An isoleucine, exposed on a cysteine-bearing loop and surrounded by acidic side chains, is the most distinctive residue of the site considered here. It belongs to a ferredoxin from Verrucomicrobiota, and the binder is an antibody Fv. All structures and outcomes described below are model predictions, and none is an experimental result.

The target sequence, possibly one domain of the protein, is: MGLIFGDSNTNINGLNINFMADIANRYPENVTGKFYVDNQCIDCDLCRETAPDNFTRNDDGGYSYVYKQPTTPDEEARCKEAMEGCPVEAIGNNGP

The starting design is: VH: EVQLVQSGAEVKKPGESLRISCKGSGYKFTGYAIEWVRQMPGKGLEWMGDIDPEYSETTYSPSFQGHVTISADKSISTAYLQWSSLKASDTAMYYCARRKGRRSLVFEYWGQGTLVTVSS VL: DIVMTQTPLSLPVTPGEPASISCKSSQSLQYPRGSLNGLTWYLQKPGQSPQLLIYWASKRASGVPDRFSGSGSGTDFTLKISRVEAEDVGVYYCQNSLEYPVTFGQGTKLEIK

The predicted pose of the binder on its target:
């Protein structure tokens, strides 16, 4: 399998395994807050279609990022849906 | 608008060197990899390799590793494909292409092609 | 390397009729999560550069008419043209866009009979 994922060492599996996004590799355009997009993004559009109030595209680099953290329960739910639906696990929720 | 403009057709002899170019415009050049694709006369498409111009990081097809050099000059938004010693079998159309996104292997924009003819 | 196999290699079509092109990959093109597949279709019209038609198996590129549709998953993919027009002539290529090395099918030449 030669999929383009981050090559970082993963945390030990079997202990509260979460999605595999890596906060150290998050794009700089992400606004501060728990949701972010990291450099595994393949520009598939799914997150921007799922949570358009929170995710947008950086046309200079061809990737998605979080431009607004969720401020309502509905936005929170959509961001979680976007994170869980990312085909390359590029969206995390452990941001600062 | 995104454009990739390639250098003009070349007629060369075996053993000669050659560098062809692909100039990108209408987008941030360092944001996207440039792909090189060969099409031999009457044949299909063959991926040769690519370059991420921000870091000068290259990836080559196993079939082309060691046979060509891919490079870029980001100060003039230009990628290059070069041979140190051409062979008759290098006669082909060569395309450059730009990815849809930084990490995607979808080739969204294509140059017009550069015809290279190598004959004695 | 993922081998991409297209059938048919030659496809004569009467204008107004549907056309269907098969692309099979030697390995799954599915991303590890979700249902997205790294399969791309291009059209190369006579004398022109390739142009993007379909990506991620089923998403039409900008400006591509809705008579073009892509489907399939895993190792089996299909490009369909619901009603072939004269401007659709050319060679159609599928491409592994999941992983390096990038590989193409052999091409399917669509022509008006």
């Amino acid at each position: 399998m030669g999929l383009i994922f981050g090559d970082s060492n993963t945390n030990i599996n079997g202990l509260n395994i979460n999605f595999m996004a890596d906060i150290a590799n998050r794009y700089p355009e992400n606004v501060t807050g728990k949701f972010y997009v990291d450099n595994q993004c393949i520009d598939c559009d799914l997150c921007r279609e799922t949570a358009p109030d929170n995710f947008t595209r950086n046309d200079d680099g061809g990737y998605s990022y979080v431009y607004k953290q969720p401020t309502t329960p509905d936005e929170e739910a959509r961001c979680k849906e976007a994170m869980e639906g990312c085909p390359v696990e590029a969206i995390g929720n452990n941001g600062p | 608008e995104v454009q990739l403009v390639q250098s003009g057709a070349e007629v060369k002899k075996p053993g000669e060197s050659l560098r062809i170019s692909c100039k990108g415009s209408g987008y941030k050049f360092t944001g996207y990899a440039i792909e090189w694709v060969r099409q031999m006369p009457g044949k299909g498409l063959e991926w040769m390799g690519d370059i991420d111009p921000e870091y000068s990081e290259t990836t080559y097809s196993p079939s082309f590793q060691g046979h060509v050099t891919i490079s870029a000059d980001k100060s003039i938004s230009t990628a290059y494909l070069q041979w140190s010693s051409l062979k008759a079998s290098d006669t082909a159309m060569y395309y450059c292409a730009r990815r849809k996104g930084r990490r995607s292997l979808v080739f969204e924009y294509w140059g017009q092609g550069t015809l290279v003819t190598v004959s004695s | 390397d993922i081998v991409m196999t297209q059938t048919p290699l030659s496809l004569p079509v009467t204008p107004g009729e549907p056309a269907s092109i098969s692309c099979k990959s030697s390995q799954s093109l599915q991303y590890p999560r979700g249902s997205l597949n790294g399969l791309t279709w291009y059209l190369q019209k006579p004398g022109q550069s390739p142009q993007l038609l379909i990506y991620w198996a089923s998403k039409r590129a900008s400006g591509v008419p809705d008579r073009f549709s892509g489907s399939g998953s895993g190792t089996d993919f299909t490009l369909k043209i619901s009603r072939v027009e004269a401007e659709d002539v050319g060679v159609y290529y599928c491409q592994n866009s999941l992983e390096y090395p990038v590989t193409f099918g052999q091409g399917t030449k669509l022509e008006i009979k």

Numbering is sequential along each chain and follows no antibody scheme. Antibody residues are labelled heavy-chain or light-chain. Initially, light-chain Tyr31, Leu36 and Trp56 cover a patch formed by target Ile42, Cys44, Pro87 and Val88. Heavy-chain Lys100 and light-chain Arg33 and Lys59 pair with nearby carboxylates, while CDR-H1 and CDR-H3 meet the target turn from Asp59 to Gly62. Each mutant is made from, and compared with, the best design so far, called the reference.

## Mutant 1: light-chain 99

Light-chain p.Glu99His is computed to be neutral. This CDR-L3 glutamate only grazes target Gly2 and Leu3, and histidine is equally marginal beside Phe5 and Gly6. The pose shifts: light-chain Tyr31 reaches target Phe5, and heavy-chain Arg102 loses its backbone hydrogen bond to target Gly62. The starting design remains the reference.

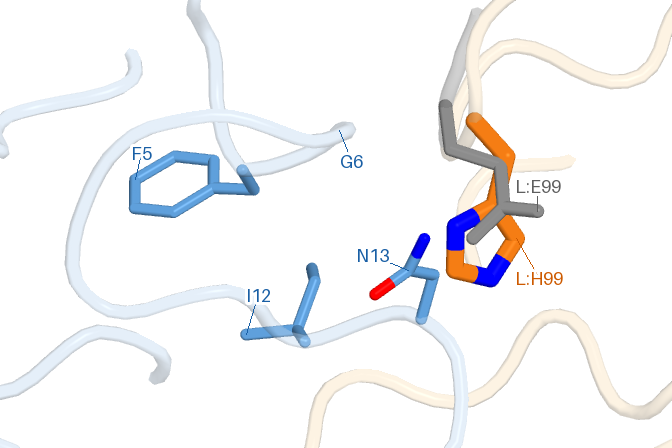
Light-chain p.Glu99His near target Phe5 and Gly6, with the old binder laid onto the new pose, the old side chain gray, the new one orange and target residues blue. Throughout, dashed lines are the polar contacts of just the one model drawn; only those that persist from model to model count as bonds in the text.

## Mutant 2: heavy-chain 32

For heavy-chain p.Tyr32Phe, the computed effect is negligible. The CDR-H1 tyrosine hydrogen-bonds to the backbone of target Asp59 and Gly62. Phenylalanine, lacking the hydroxyl, instead rests against Asp60, Gly61 and Gly62, and heavy-chain Arg102 moves its backbone bond from target Gly62 to Gly61. The hydroxyl appears dispensable, but the replacement is not adopted.

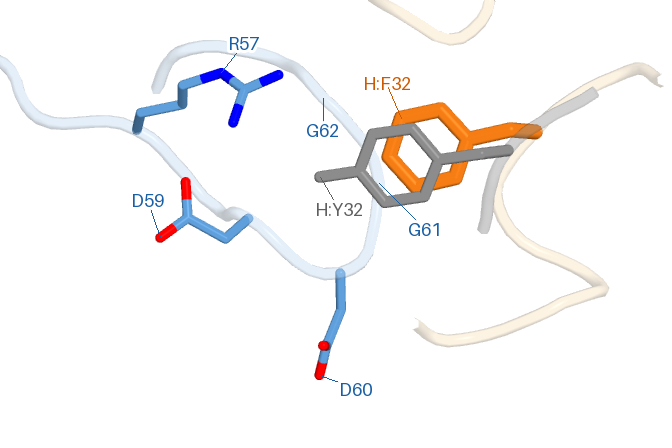
Heavy-chain p.Tyr32Phe beside target Arg57 and Asp59 to Gly62.

## Mutant 3: heavy-chain 31

Heavy-chain p.Gly31Arg is computed to be strongly unfavorable. The CDR-H1 glycine lightly touches target Asp60 and Gly61, whereas the mutant cannot be placed on the target with confidence. Although arginine could complement the aspartate, there may be no room for it, or the loop may need glycine's backbone freedom.

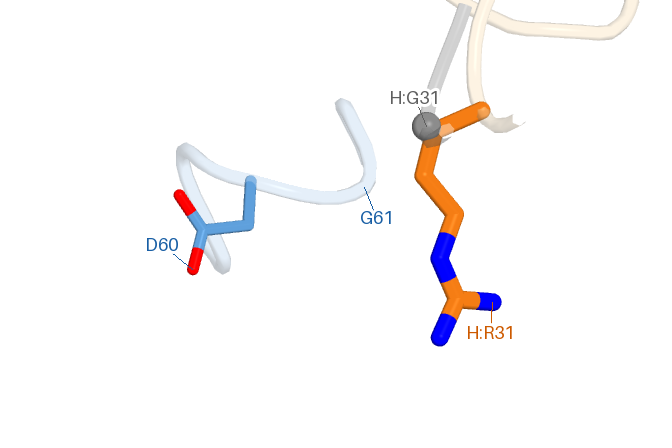
Heavy-chain p.Gly31Arg with target Asp60 and Gly61.

## Mutant 4: heavy-chain 104

With heavy-chain p.Ser104Ala, the computed result is essentially unchanged. Both residues merely brush target Ile42 from CDR-H3, so the serine hydroxyl seems to contribute little. Heavy-chain Lys100 loses its salt bridge to target Asp45 without evident cost. Serine stays in the reference.

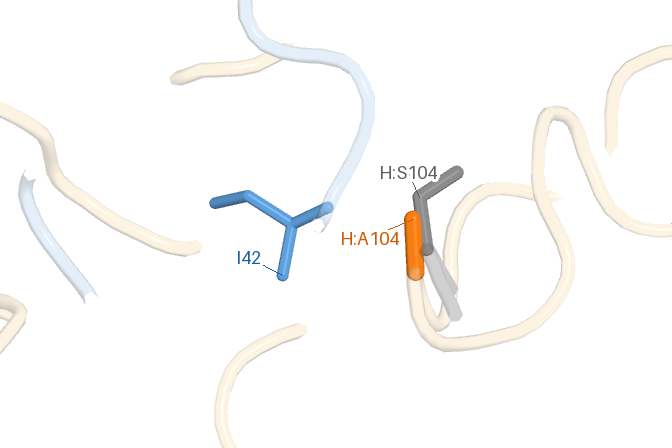
Heavy-chain p.Ser104Ala next to target Ile42.

## Mutant 5: light-chain 99

Light-chain p.Glu99Arg is computed to be neither favorable nor unfavorable, and is set aside. Glutamate's faint contacts with target Gly2 and Leu3 give way to similarly faint ones with Thr10, Asn11, Asn13 and Gly14. Since glutamate, histidine and arginine fare alike, charge probably matters little at this edge of the interface.

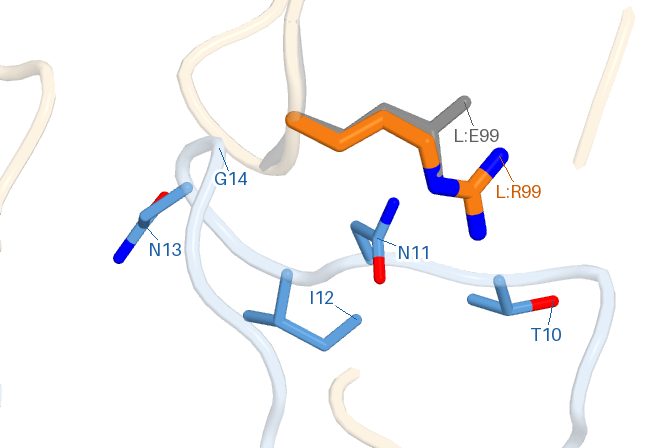
Light-chain p.Glu99Arg near target Thr10 to Gly14, with the old binder laid onto the new pose.

## Mutant 6: heavy-chain 104 and light-chain 55

The pair heavy-chain p.Ser104Gly + light-chain p.Tyr55Gln is computed to be favorable and becomes the reference. Glycine keeps the light contact with target Ile42 and also brushes Asn13. The framework tyrosine grazes target Asp45, while glutamine makes no stable contact. These small differences do not explain the gain. Glycine may ease the CDR-H3 conformation, but neither replacement can be credited alone.

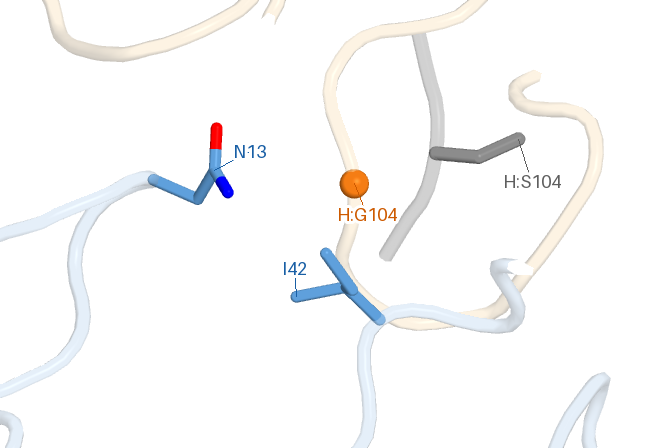
Heavy-chain p.Ser104Gly with target Asn13 and Ile42.

## Mutant 7: heavy-chain 31 and 102

Heavy-chain p.Gly31Asp + p.Arg102Ile is computed to be unfavorable. Position 31 loses touch with target Asp60 and Gly61, and position 102 gives up its backbone bond to target Gly62. In the shifted pose, heavy-chain Lys28 leaves target Asp60. Heavy-chain Tyr32 gains a bond to target Gly61 but loses its Asp59 bond and its packing on Gly62. Either an aspartate facing an acidic turn or a β-branched residue in CDR-H3 could be responsible.

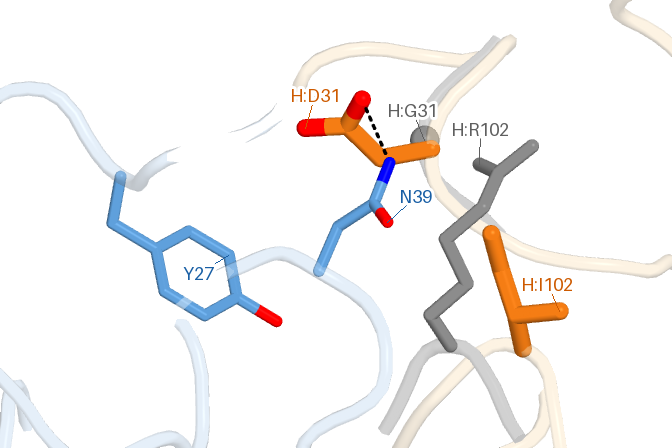
Heavy-chain p.Gly31Asp + p.Arg102Ile with target Tyr27 and Asn39, the old binder laid onto the new pose.

## Mutant 8: position 31 of both chains

Combining heavy-chain p.Gly31Lys + light-chain p.Tyr31Asn is computed to be highly unfavorable. No reliable pose emerges. The CDR-L1 tyrosine covers target Ile42, Pro87 and Val88, a nonpolar surface that a small amide would suit poorly. However, lysine resembles the arginine that was damaging by itself at heavy-chain 31, so the asparagine's share is unknown.

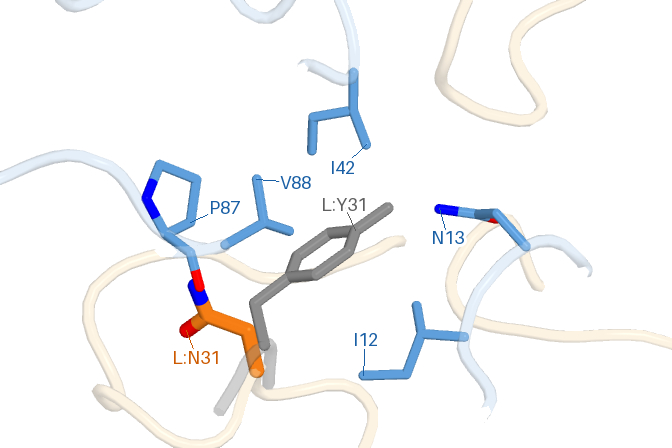
Light-chain p.Tyr31Asn near target Ile42, Pro87 and Val88, with the mutant laid onto the earlier design's pose.

## Mutant 9: heavy-chain 28

On its own, heavy-chain p.Lys28Gly is computed to be unfavorable. The CDR-H1 lysine lies against target Asp60, which glycine scarcely reaches. Heavy-chain Tyr32 picks up packing on target Asp60 and Gly61, evidently without compensating. The long, positive side chain probably suits this acidic turn even without a salt bridge.

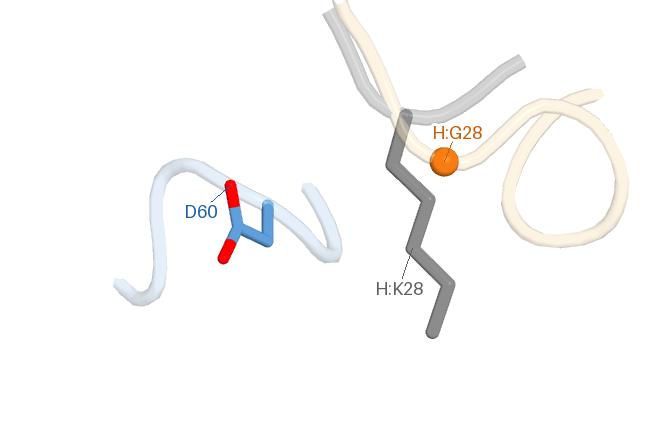
Heavy-chain p.Lys28Gly beside target Asp60.

## Mutant 10: heavy-chain 104 and light-chain 97

The computed effect of heavy-chain p.Gly104Ala + light-chain p.Ser97Ala is unfavorable. Alanine 104 presses on target Ile42 more fully than glycine does, yet heavy-chain Lys100 and Arg102 lose their backbone bonds to target Arg57 and Gly62, respectively. The methyl group may displace CDR-H3. Light-chain 97, in CDR-L3, has no stable target contact in either form, though it could act indirectly.

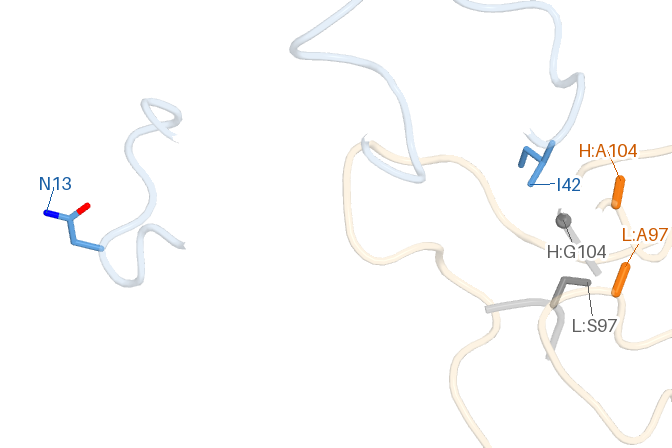
Heavy-chain p.Gly104Ala + light-chain p.Ser97Ala, shown with target Asn13 and Ile42.

## Mutant 11: light-chain 31 and 32

Light-chain p.Tyr31Phe + p.Pro32Ala is computed to be favorable, and both replacements enter the reference. Phenylalanine covers target Ile42, Pro87 and Val88 just as tyrosine does, so this packing needs no hydroxyl. Proline, which in the outgoing reference rests on target Phe19, yields to an alanine that only skims Asn9. A less polar ring or a less constrained CDR-L1 might account for the gain, but the two are not separated.

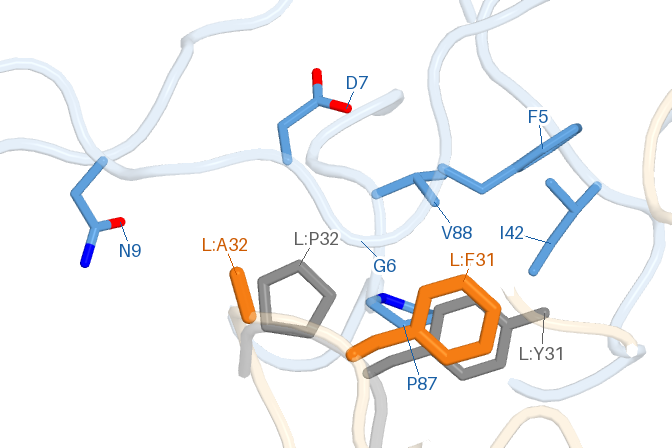
Light-chain p.Tyr31Phe + p.Pro32Ala with target Asn9, Ile42, Pro87 and Val88.

## Mutant 12: heavy-chain 104 and light-chain 98

Together, heavy-chain p.Gly104Ala + light-chain p.Leu98Phe are computed to be unfavorable. Alanine, like glycine, only brushes target Ile42 here, and light-chain 98 in CDR-L3 has no lasting contact before or after. Heavy-chain Arg103 loses its packing on target Ile42, the backbone bond of heavy-chain Arg102 moves from target Gly62 to Gly61, and heavy-chain Arg98 moves away from target Arg57. Alanine 104 again accompanies a setback, which suggests a preference for glycine without isolating it.

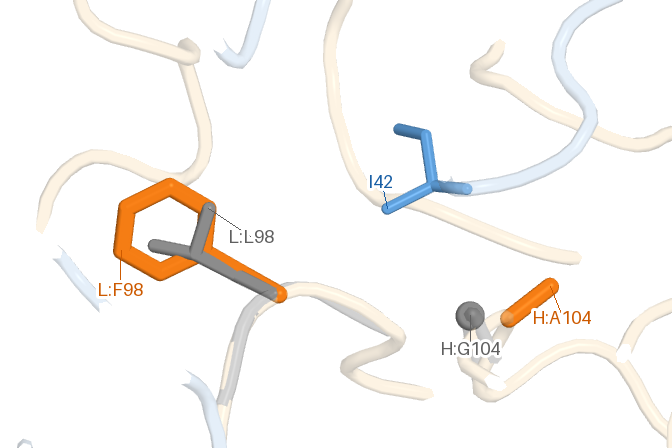
Heavy-chain p.Gly104Ala + light-chain p.Leu98Phe with target Ile42, the old binder laid onto the new pose.

## Mutant 13: heavy-chain 101 and 105

In CDR-H3, heavy-chain p.Gly101Phe + p.Leu105Ile is computed to be unfavorable. Glycine lightly touches target Asp43, Arg57 and Gly62, whereas phenylalanine packs against Ile42 and Asp43. Position 105 forms no stable contact either way. The pose shifts, adding contacts at target Asn39 and Ile42 but bringing light-chain Lys59 near the like charge of target Arg48. Heavy-chain Lys28 leaves target Asp60, and heavy-chain Tyr32 loses bonds to target Arg57 and Asp59. The new ring may lever CDR-H1 away from the turn.

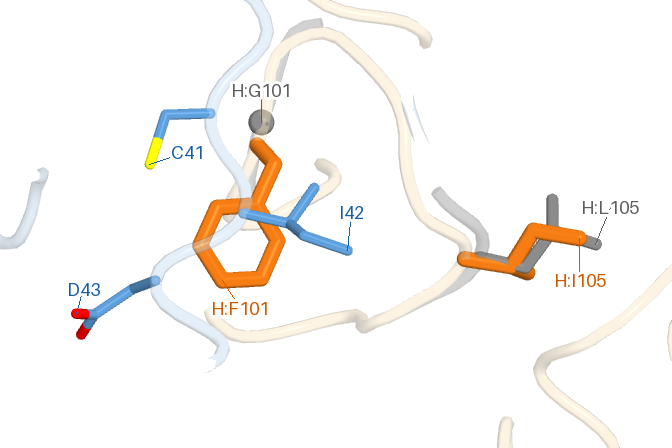
Heavy-chain p.Gly101Phe + p.Leu105Ile near target Cys41, Ile42 and Asp43, with the old binder laid onto the new pose.

## Mutant 14: heavy-chain 57 and light-chain 31

For heavy-chain p.Glu57Gln + light-chain p.Phe31Tyr, the outcome is computed to be unfavorable. The CDR-H2 glutamate's slight contact with target Met1 disappears, while the restored tyrosine still covers target Ile42, Pro87 and Val88. As the pose shifts, light-chain Trp56 slides from target Ile42 to Asp43. This fits a preference for phenylalanine, although the glutamine may also contribute.

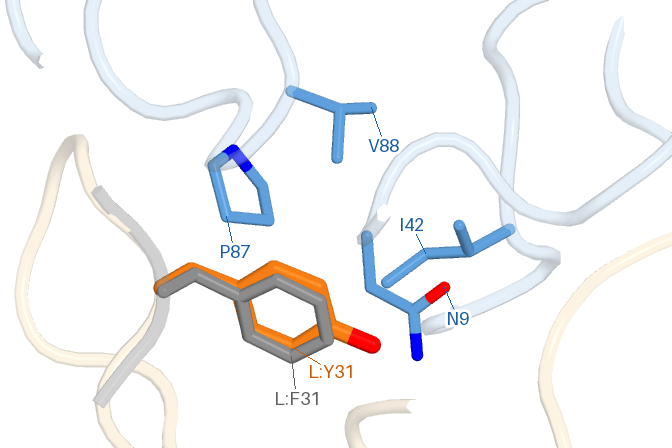
Light-chain p.Phe31Tyr near target Ile42, Pro87 and Val88, with the old binder laid onto the new pose.

## Mutant 15: heavy-chain 32

Heavy-chain p.Tyr32Leu is computed to be favorable and is adopted. Leucine gives up tyrosine's hydrogen bonds to target Arg57, Asp59 and Gly62 and only lightly touches Asp60, Gly61 and Gly62. The pose shifts, heavy-chain Arg102 adds a backbone bond to target Gly61, and heavy-chain Arg98 withdraws from the like charge of target Arg57. Since phenylalanine was neutral in the starting design, the gain plausibly comes from removing the ring, which may let CDR-H3 settle against the turn.

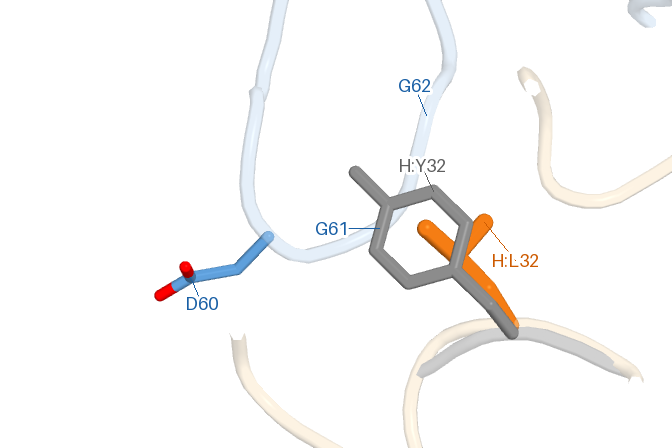
Heavy-chain p.Tyr32Leu beside target Asp60, Gly61 and Gly62, with the old binder laid onto the new pose.

## The resulting design

Mutant 15 is the best design overall, carrying heavy-chain p.Tyr32Leu + p.Ser104Gly and light-chain p.Tyr31Phe + p.Pro32Ala + p.Tyr55Gln. It is computed to be far more favorable than the start, although its predicted interface is only moderately confident.

Its sequence is: VH: EVQLVQSGAEVKKPGESLRISCKGSGYKFTGLAIEWVRQMPGKGLEWMGDIDPEYSETTYSPSFQGHVTISADKSISTAYLQWSSLKASDTAMYYCARRKGRRGLVFEYWGQGTLVTVSS VL: DIVMTQTPLSLPVTPGEPASISCKSSQSLQFARGSLNGLTWYLQKPGQSPQLLIQWASKRASGVPDRFSGSGSGTDFTLKISRVEAEDVGVYYCQNSLEYPVTFGQGTKLEIK

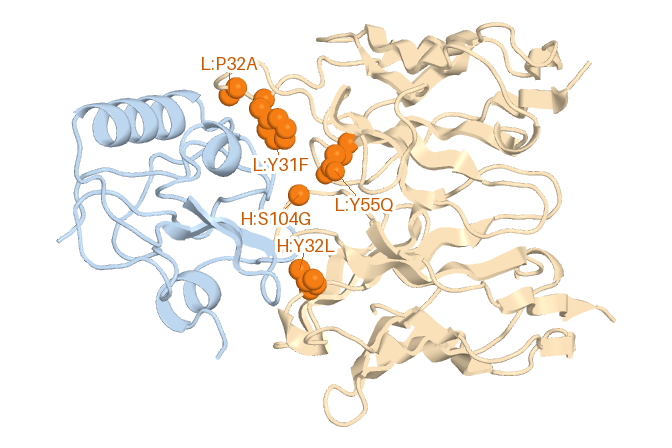
The final complex, with the target pale blue, the binder pale orange and side chains that differ from the start as orange spheres.

## What the predictions favor

The predictions favor nonpolar cover for target Ile42, Cys44, Pro87 and Val88, supplied by light-chain Phe31, Leu36 and Trp56. Long basic side chains meet the surrounding acids: heavy-chain Lys100 pairs with target Asp43, light-chain Lys59 with target Asp45 and Glu49, and light-chain Arg33 with target Glu89. Heavy-chain Arg103 bonds to the backbone of target Asn39 and lies on Gln40 and Ile42. Of these positions only light-chain 31 is varied, so the others rest on modelled contacts alone.

At the target's Asp60–Gly62 turn, the predictions favor lysine at heavy-chain 28, glycine at 31, leucine over an aromatic ring at 32, and backbone hydrogen bonds from Arg102. They argue against charged side chains at heavy-chain 31 and, more tentatively, against enlarging heavy-chain Gly101 or Gly104, even where this adds packing on target Ile42.